# Antibody variants against a PepSY domain-containing protein

An arginine on an exposed strand lay at the centre of the modelled site on this target, a PepSY domain-containing protein from Pseudomonadota. The structures and binding effects described here were all computed, and none was measured.

Target sequence: MKPILASLTLAFLAAAATQPAHADRMRCAPVPAGQWMAIEKVIAKAEALGYTVRETKKDDGCWKVKGFDRNGAKVSIYLDPASGEIVR

Starting antibody Fv: VH: QVQLVQSGAEVKKPGASVKVSCKAFGYTFVSIEIHWVRQAPGQGLEWVGWIFPGSGRANYAQKFQGRVTMTRDTSISTAYMELSRLRSDDTAVYYCARNEDGDWWLPIWGQGTMVTVSS VL: DIQMTQSPSSVSASVGDRVTIACRASESISSLLNWYQQRPGKAPQLLIYAASNLQSGVPSRFSGSGSGTDFTLTINSLQPEDFATYYCQQDYTDHSTFGGGTKLEIK

Predicted starting complex, target first:
């Protein structure tokens, strides 16, 4: 049983699970591939929130949406892949 | 293997319309905007506009507002640019180009479509 | 729309020379300035993105600098394949614009 399940403040193992893991957790909690919200729904949700979308991609465990806000300012926002909620 | 392949050359009369196609390969077509850029013979590059295939939303340079329409067919991963009321100074090579993942630049270009407008 | 002014409009140079091309924006575009190379009869190719980042596969003799309104493309030790036209482009706003181009000629 590995005690690393949530090794937050730890002796960075250097270990842990291995490998070239990120120093910090991903922005979004892990979601199995089959449970990700479809890209079309993510785009529709971002537009309903008032964004002009120019790109969507998977990034940092999230749906990342790039585009412009209502004021025309460039933005990148992150949405939880399962719920579509904006993640800080 | 990301690739954009454009339709063939067109010859048109003044006052007509032209519709150029840009078929995308090797990526999720709906995920990234496509730009249209033209170049008259011996002249510089001129941005025409962009379309986001995921929504069909397009944004046009002021010079082309009212004469250009950008559309797409997601079932065949193809973007279109239609320019109406053609004039001789619309003679140019028309390129489609794609943004790169994560940033706002154009590393991927189609081969270009020559549109000639002559009497 | 943001106006992009390139200078010079053309330059003659020899293989081995160092060439500098300037691009000025009519208002601040932060660092969101890209450089393209276009060889005759070919589509443009991206060289530099976000002012100073070299696109993959581009030789290290190319470099970019600047921010705000003033930007520079530098080619060190010019090679025969570098004789082409160079364009800057801003993508800071939803209405992108290109500079007028700089033709680099051998002589």
């Amino acid at each position: 049983m590995k005690p690393i399940l949530a090794s937050l403040t730890l002796a960075f193992l250097a270990a842990a699970a291995t490998q070239p893991a990120h120093a910090d957790r991903m922005r979004c909690a892990p979601v199995p591939a089959g449970q990700w919200m479809a890209i079309e729904k993510v785009i529709a949700k971002a537009e309903a929130l008032g964004y002009t979308v120019r790109e969507t991609k998977k990034d940092d465990g999230c749906w990342k949406v790039k585009g412009f806000d209502r004021n025309g300012a460039k933005v990148s926002i992150y949405l939880d892949p399962a719920s579509g909620e904006i993640v800080r | 293997q990301v690739q954009l392949v454009q339709s063939g050359a067109e010859v048109k009369k003044p006052g007509a319309s032209v519709k150029v196609s840009c078929k995308a390969f090797g990526y999720t077509f709906v995920s990234i905007e496509i730009h249209w850029v033209r170049q008259a013979p011996g002249q510089g590059l001129e941005w025409v506009g962009w379309i986001f295939p995921g929504s069909g939303r397009a944004n046009y340079a002021q010079k082309f507002q009212g004469r250009v329409t950008m559309t797409r067919d997601t079932s065949i991963s193809t973007a279109y640019m239609e320019l109406s009321r053609l004039r001789s100074d619309d003679t140019a090579v028309y390129y489609c180009a794609r943004n790169e993942d994560g940033d706002w630049w154009l590393p991927i270009w189609g081969q270009g479509t020559m549109v000639t407008v002559s009497s | 729309d943001i106006q992009m002014t390139q200078s010079p409009s053309s330059v003659s140079a020899s293989v081995g020379d160092r060439v500098t091309i300037a691009c000025r924006a009519s208002e601040s575009i932060s660092s969101l300035l890209n450089w393209y190379q276009q060889r005759p009869g070919k589509a443009p190719q991206l060289l530099i993105y976000a002012a100073s980042n070299l696109q993959s596969g581009v030789p290290s003799r190319f470099s970019g600098s600047g921010s705000g309104t003033d930007f520079t493309l530098t080619i060190n030790s010019l090679q025969p394949e570098d004789f082409a036209t160079y364009y800057c482009q801003q993508d800071y706003t939803d209405h992108s614009t290109f500079g007028g181009g700089t033709k680099l000629e051998i002589k």

Numbering ran sequentially along each chain. Each candidate was built on and compared with the reference, the best design up to that point.

## Heavy-chain glycine in place of Glu100 and serine in place of Asp103

Relative to the start, this candidate was predicted to bind far better. Both acids had only grazed target Glu55, so their removal may have eased repulsion. The serine formed a backbone hydrogen bond to target Lys66, replacing one from heavy-chain Gly102. Light-chain Asp91 moved its salt bridge from target Arg54 to Lys74. Both mutations were carried forward.

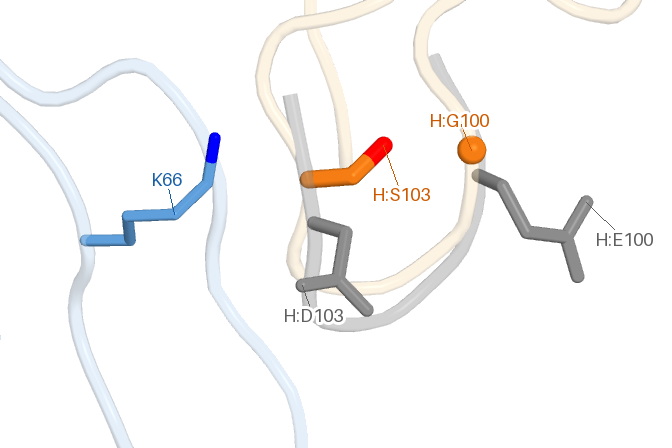
Heavy-chain Gly100 and Ser103 with target Lys66, showing old side chains in gray, new ones in orange and the target in blue. In every panel, a dashed line is a polar contact in that particular model; the description keeps to bonds found in a majority of the models.

## Heavy-chain threonine in place of Ser31 and tyrosine in place of Asn99

With these mutations, predicted binding was far weaker, and no reliable complex emerged. Ser31 had made a backbone hydrogen bond with target Thr56, while Asn99 had only brushed target Lys66. The larger replacements may have crowded their loops.

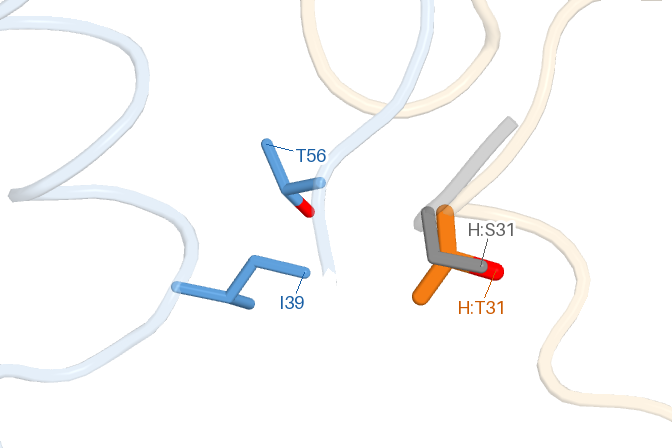
Heavy-chain Thr31 with target Ile39 and Thr56.

## Heavy-chain tyrosine in place of Arg57 and light-chain arginine in place of Asp94

In silico, this pair lowered affinity. The tyrosine still rested against target Thr52, and the new arginine hydrogen-bonded to that residue. However, the charge reversal removed a salt bridge to target Arg54, a plausible cost.

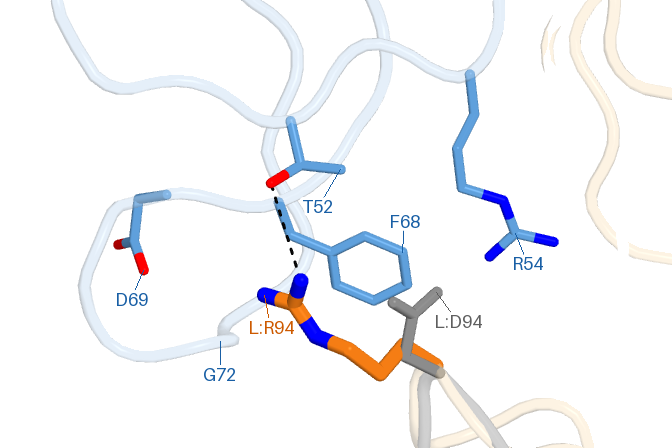
Light-chain Arg94 with target Thr52, Arg54 and Phe68.

## Heavy-chain aspartate in place of Glu33 and leucine in place of Phe52

Incorporating both was expected to reduce affinity sharply. The aspartate preserved the salt bridge to target Arg54. The leucine still met target Ile43 and Val53 but no longer reached Arg54 or Glu55, suggesting that the ring's breadth mattered.

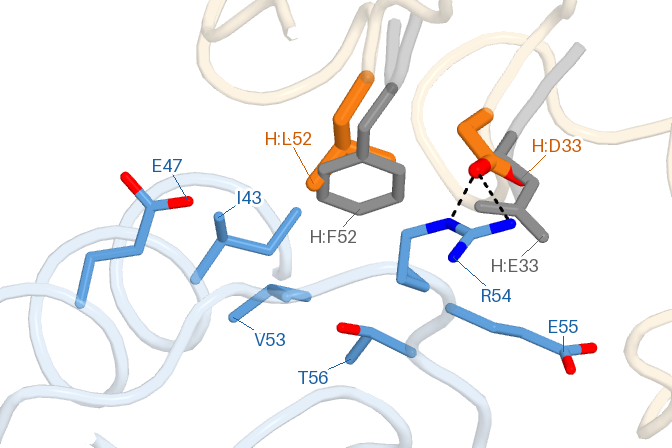
Heavy-chain Asp33 and Leu52 with target Ile43, Val53, Arg54 and Glu55.

## Light-chain glycine in place of Tyr92 and tryptophan in place of Asp94

This candidate's modelled engagement with the target faded. Tyr92 had made only glancing contacts. The tryptophan lay against target Phe68 and Gly72, but the extra packing apparently did not repay the lost salt bridge to Arg54.

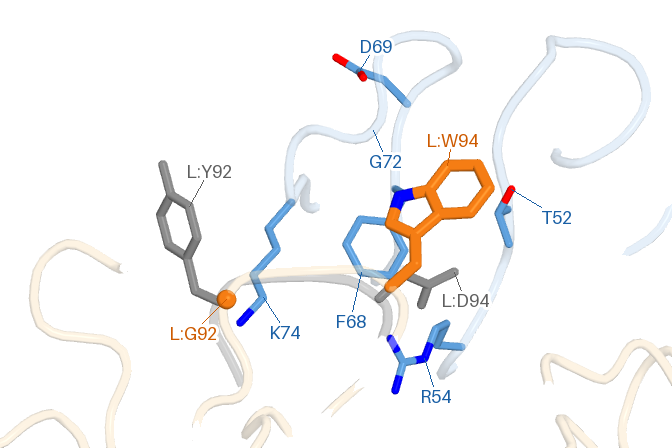
Light-chain Gly92 and Trp94 with target Arg54, Phe68 and Gly72.

## Heavy-chain isoleucine in place of Trp50 and asparagine in place of Gly102

The computed verdict was greatly weakened binding, with no dependable placement. Trp50 had covered target Thr52 and Arg54, and Gly102 had made a backbone hydrogen bond to target Glu55. Lost aromatic surface or reduced loop flexibility could have been responsible.

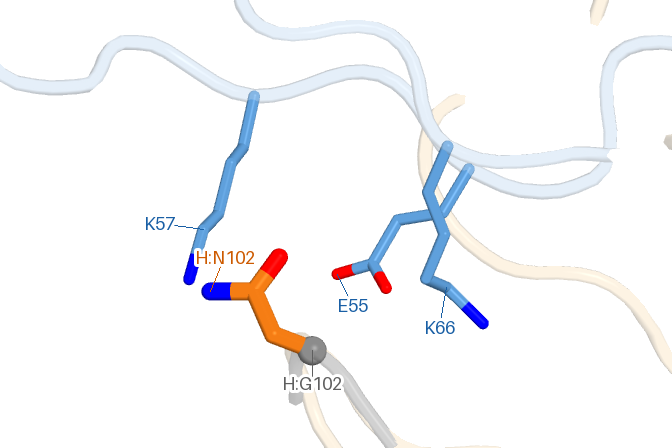
Heavy-chain Asn102, overlaid on the reference pose, with target Glu55, Lys57 and Lys66.

## Heavy-chain glutamate in place of Trp50 and threonine in place of Ser103

Relative to the reference, predicted binding was far worse, and the geometry was uncertain. Glutamate could in principle attract target Arg54, but probably could not replace the indole's packing. The threonine's effect near target Lys66 was not isolated.

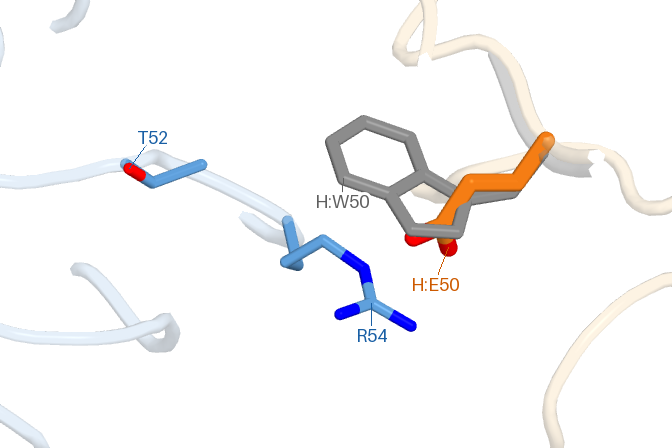
Heavy-chain Glu50, overlaid on the reference pose, with target Thr52 and Arg54.

## Heavy-chain tyrosine in place of Asp101 and methionine in place of Ser103

With this pair, modelled binding was weaker. The tyrosine removed a like charge beside target Glu55 and packed against Glu55 and Lys57, while the methionine kept the backbone bond to target Lys66. These contacts did not explain the decline.

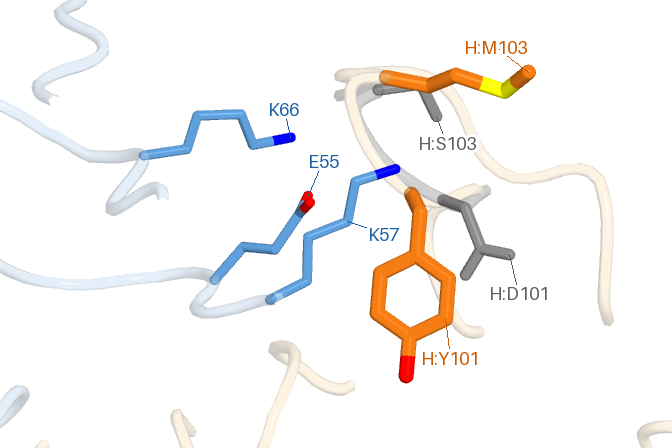
Heavy-chain Tyr101 and Met103 with target Glu55, Lys57 and Lys66.

## Heavy-chain arginine in place of Ser31 and aspartate in place of Glu33

In silico, these mutations lowered affinity. The arginine added a salt bridge to target Glu55, and the aspartate retained one to Arg54. Heavy-chain Phe52 lost its packing against target Glu55, which may have outweighed the new ion pair.

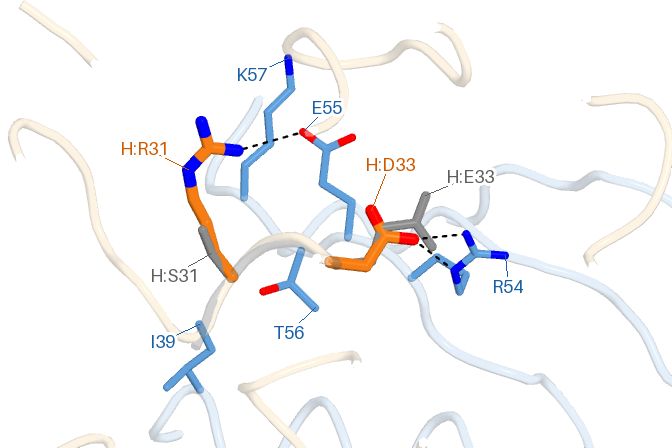
Heavy-chain Arg31 and Asp33 with target Arg54, Glu55 and Thr56.

## Heavy-chain asparagine in place of Arg57 and light-chain tyrosine in place of Asp91

Incorporating these was predicted to reduce affinity greatly. The shorter asparagine gave up packing against target Thr52. The tyrosine kept a backbone hydrogen bond to target Lys74 but, being neutral, lost the salt bridge. Either loss could have contributed.

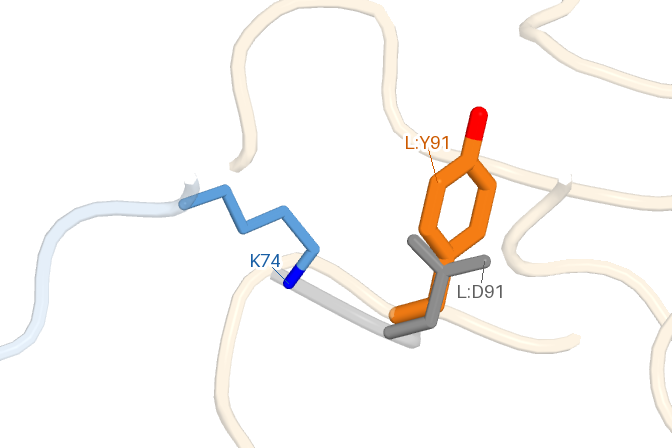
Light-chain Tyr91 with target Lys74.

## Heavy-chain glutamate in place of Phe52 and leucine in place of Arg57

Predicted engagement fell steeply, leaving no trustworthy structure. The glutamate would have put a charge against target Ile43 and Val53, a hydrophobic patch presumably better suited to phenylalanine. Whether the leucine still reached target Thr52 was unknown.

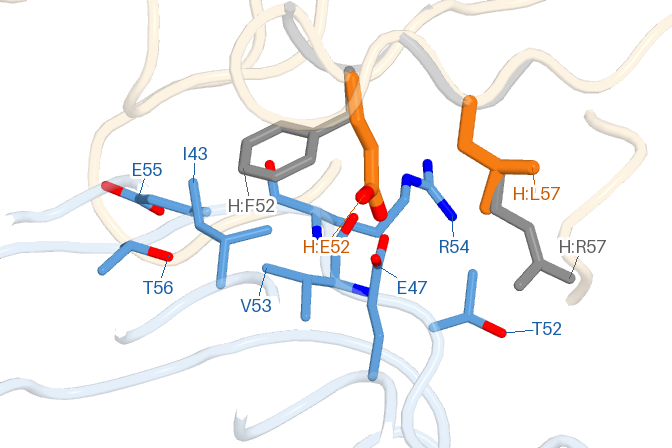
Heavy-chain Glu52 and Leu57, overlaid on the reference pose, with target Ile43, Thr52 and Val53.

## Heavy-chain tyrosine in place of Ser31 and glutamate in place of Ser55

The computed call was much weaker binding, without a credible docked arrangement. Ser55 had sat near target Ile43 and Glu47, where a longer, acidic side chain might have been repelled. The tyrosine's contribution near target Thr56 was unresolved.

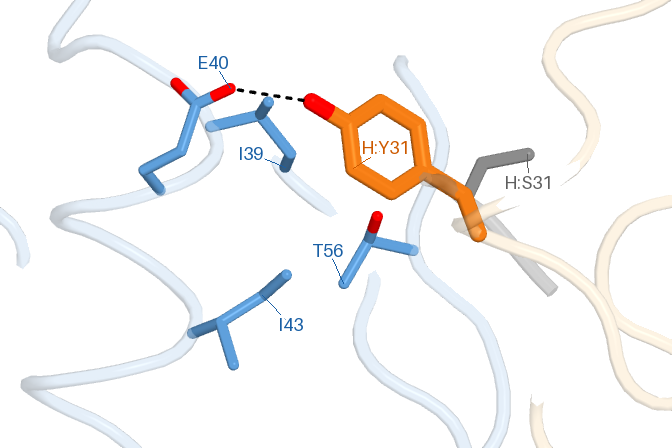
Heavy-chain Tyr31 with target Ile39 and Thr56.

## Heavy-chain leucine in place of Glu33 and light-chain serine in place of Asp94

Relative to the reference, this candidate was expected to bind far worse and could not be placed reliably. Both acids had formed salt bridges with target Arg54, so removing them together probably left its charge unpaired.

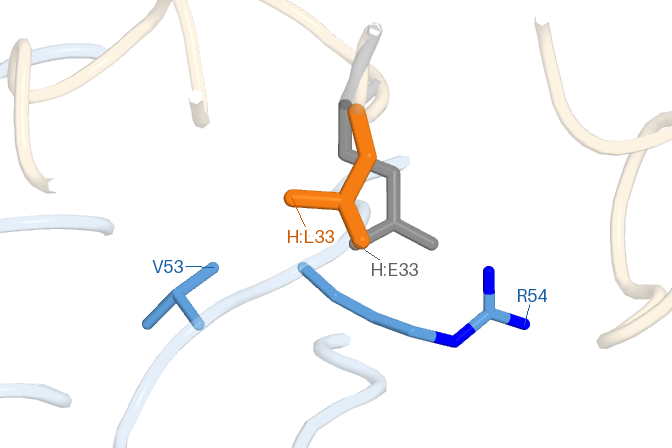
Heavy-chain Leu33 with target Val53 and Arg54.

## Heavy-chain methionine in place of Glu33 and isoleucine in place of Phe52

With both present, predicted binding was weaker. The methionine kept the backbone bond and packing with target Arg54 but lost the salt bridge. The isoleucine packed only against target Val53, again suggesting that an aliphatic side chain covered too little.

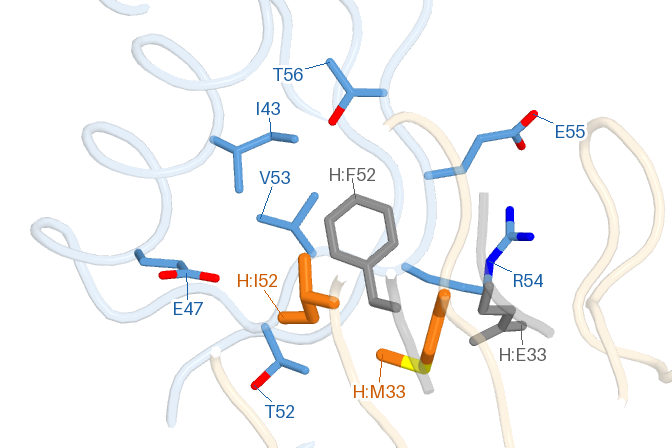
Heavy-chain Met33 and Ile52 with target Ile43, Val53 and Arg54.

## Heavy-chain isoleucine in place of Val30 and light-chain aspartate in place of Leu32

In silico, this pair raised affinity. The isoleucine lay against target Ile39, as valine had, while the aspartate turned a packing contact with target Lys74 into a salt bridge. That pairing plausibly helped, although neither mutation was tested alone. Both were carried into the new reference.

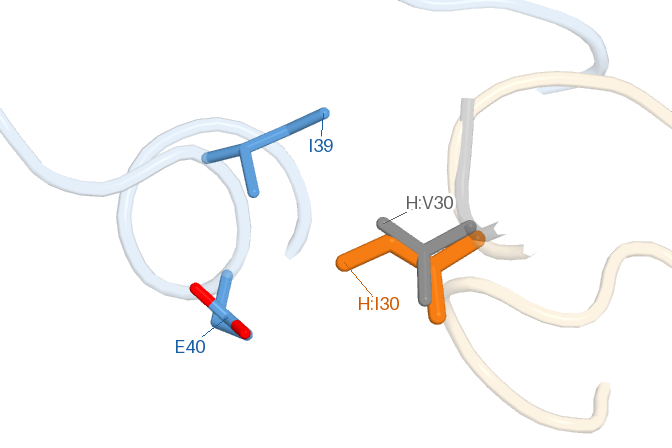
Heavy-chain Ile30 with target Ile39 and Glu40.

## Heavy-chain tyrosine in place of Ser31 and alanine in place of Glu33

Incorporating these left predicted affinity about the same. Target Arg54 lost both salt bridges, but both mutated positions kept their backbone bonds. New packing may have compensated: the tyrosine met target Ile39 and Trp63, and heavy-chain Trp50 reached target Val53 and Phe68. The reference was retained.

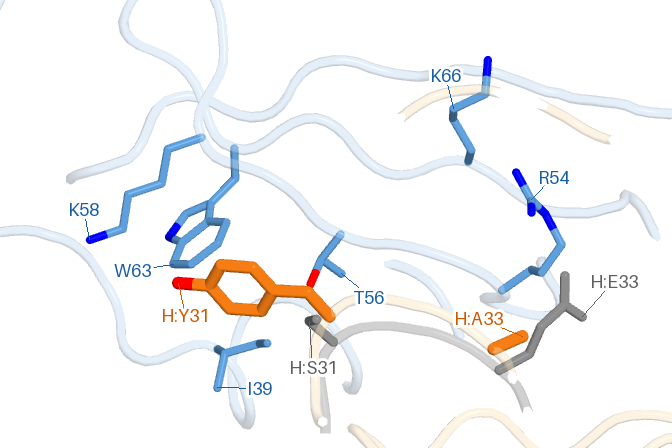
Heavy-chain Tyr31 and Ala33 with target Ile39, Arg54 and Trp63.

## Heavy-chain isoleucine in place of Ser31 and aspartate in place of Ser103

Modelled engagement weakened. The isoleucine preserved the backbone bond to target Thr56, but the restored aspartate only skimmed target Lys66, and light-chain Asp94 lost its bridge to target Arg54. This fitted the inference that extra acid in the third heavy-chain loop was unfavorable.

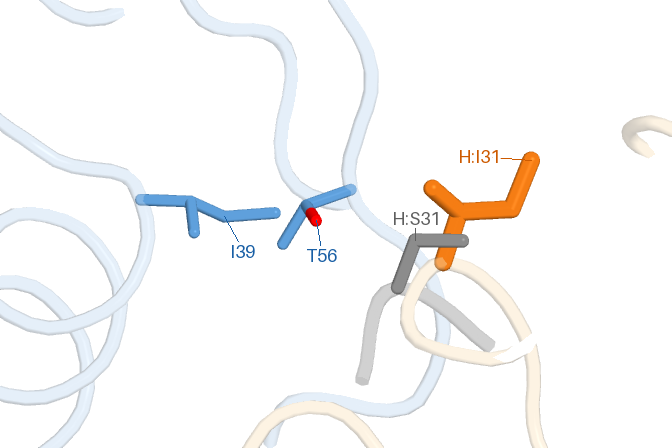
Heavy-chain Ile31 with target Ile39 and Thr56.

## Heavy-chain tyrosine in place of Glu33 and light-chain tryptophan in place of Thr93

The prediction was far weaker binding, with no convincing complex. Glu33 had fitted closely against target Arg54, while Thr93 had scarcely reached target Phe68. Two bulky rings may have overfilled this region.

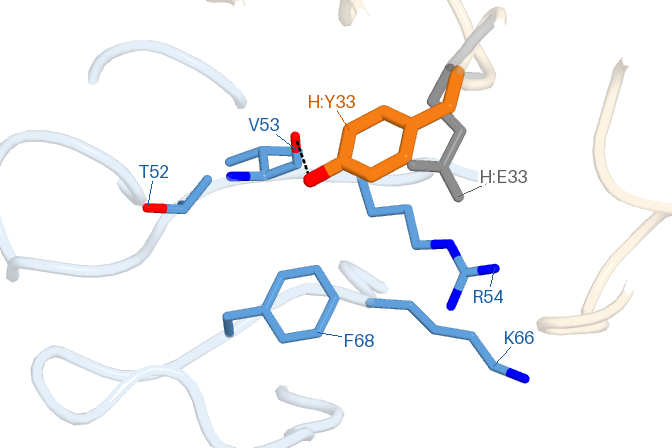
Heavy-chain Tyr33 with target Arg54 and Phe68.

## The resulting design

The best design combined heavy-chain Ile30, Gly100 and Ser103 with light-chain Asp32. It was predicted to bind far better than the start, with moderate confidence in its interface.

Final sequence: VH: QVQLVQSGAEVKKPGASVKVSCKAFGYTFISIEIHWVRQAPGQGLEWVGWIFPGSGRANYAQKFQGRVTMTRDTSISTAYMELSRLRSDDTAVYYCARNGDGSWWLPIWGQGTMVTVSS VL: DIQMTQSPSSVSASVGDRVTIACRASESISSDLNWYQQRPGKAPQLLIYAASNLQSGVPSRFSGSGSGTDFTLTINSLQPEDFATYYCQQDYTDHSTFGGGTKLEIK

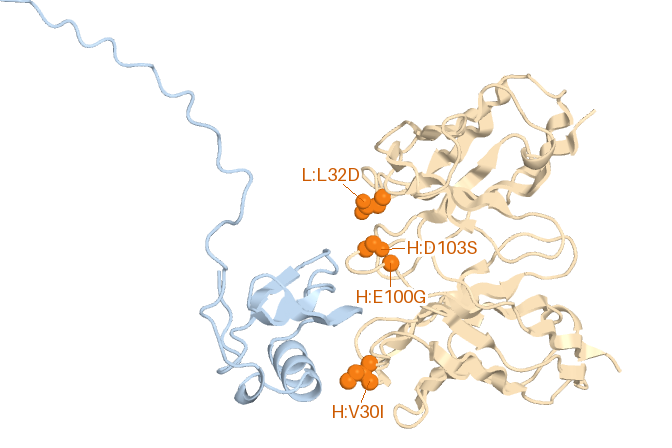
The final complex, with the target pale blue, the antibody pale orange and mutated side chains as orange spheres.

## What the predictions favored

The predictions favored backbone pairing of heavy-chain positions 31 and 33 with target Thr56 and Arg54, supported by broad aromatics at heavy-chain 50 and 52. Heavy-chain Trp104 also packed widely but was never varied. The preferred design set heavy-chain Glu33 and light-chain Asp94 against target Arg54, light-chain Asp32 and Asp91 against target Lys74, and a branched hydrophobe at heavy-chain 30 against target Ile39. Small, neutral residues suited heavy-chain 100, 102 and 103.

Because mutations came in pairs, individual preferences remained inferences. The changes to avoid appeared to be shrinking the central aromatics, adding acid near target Glu47 or Glu55, and stripping the charged partners from target Arg54 or Lys74 without enough compensating packing.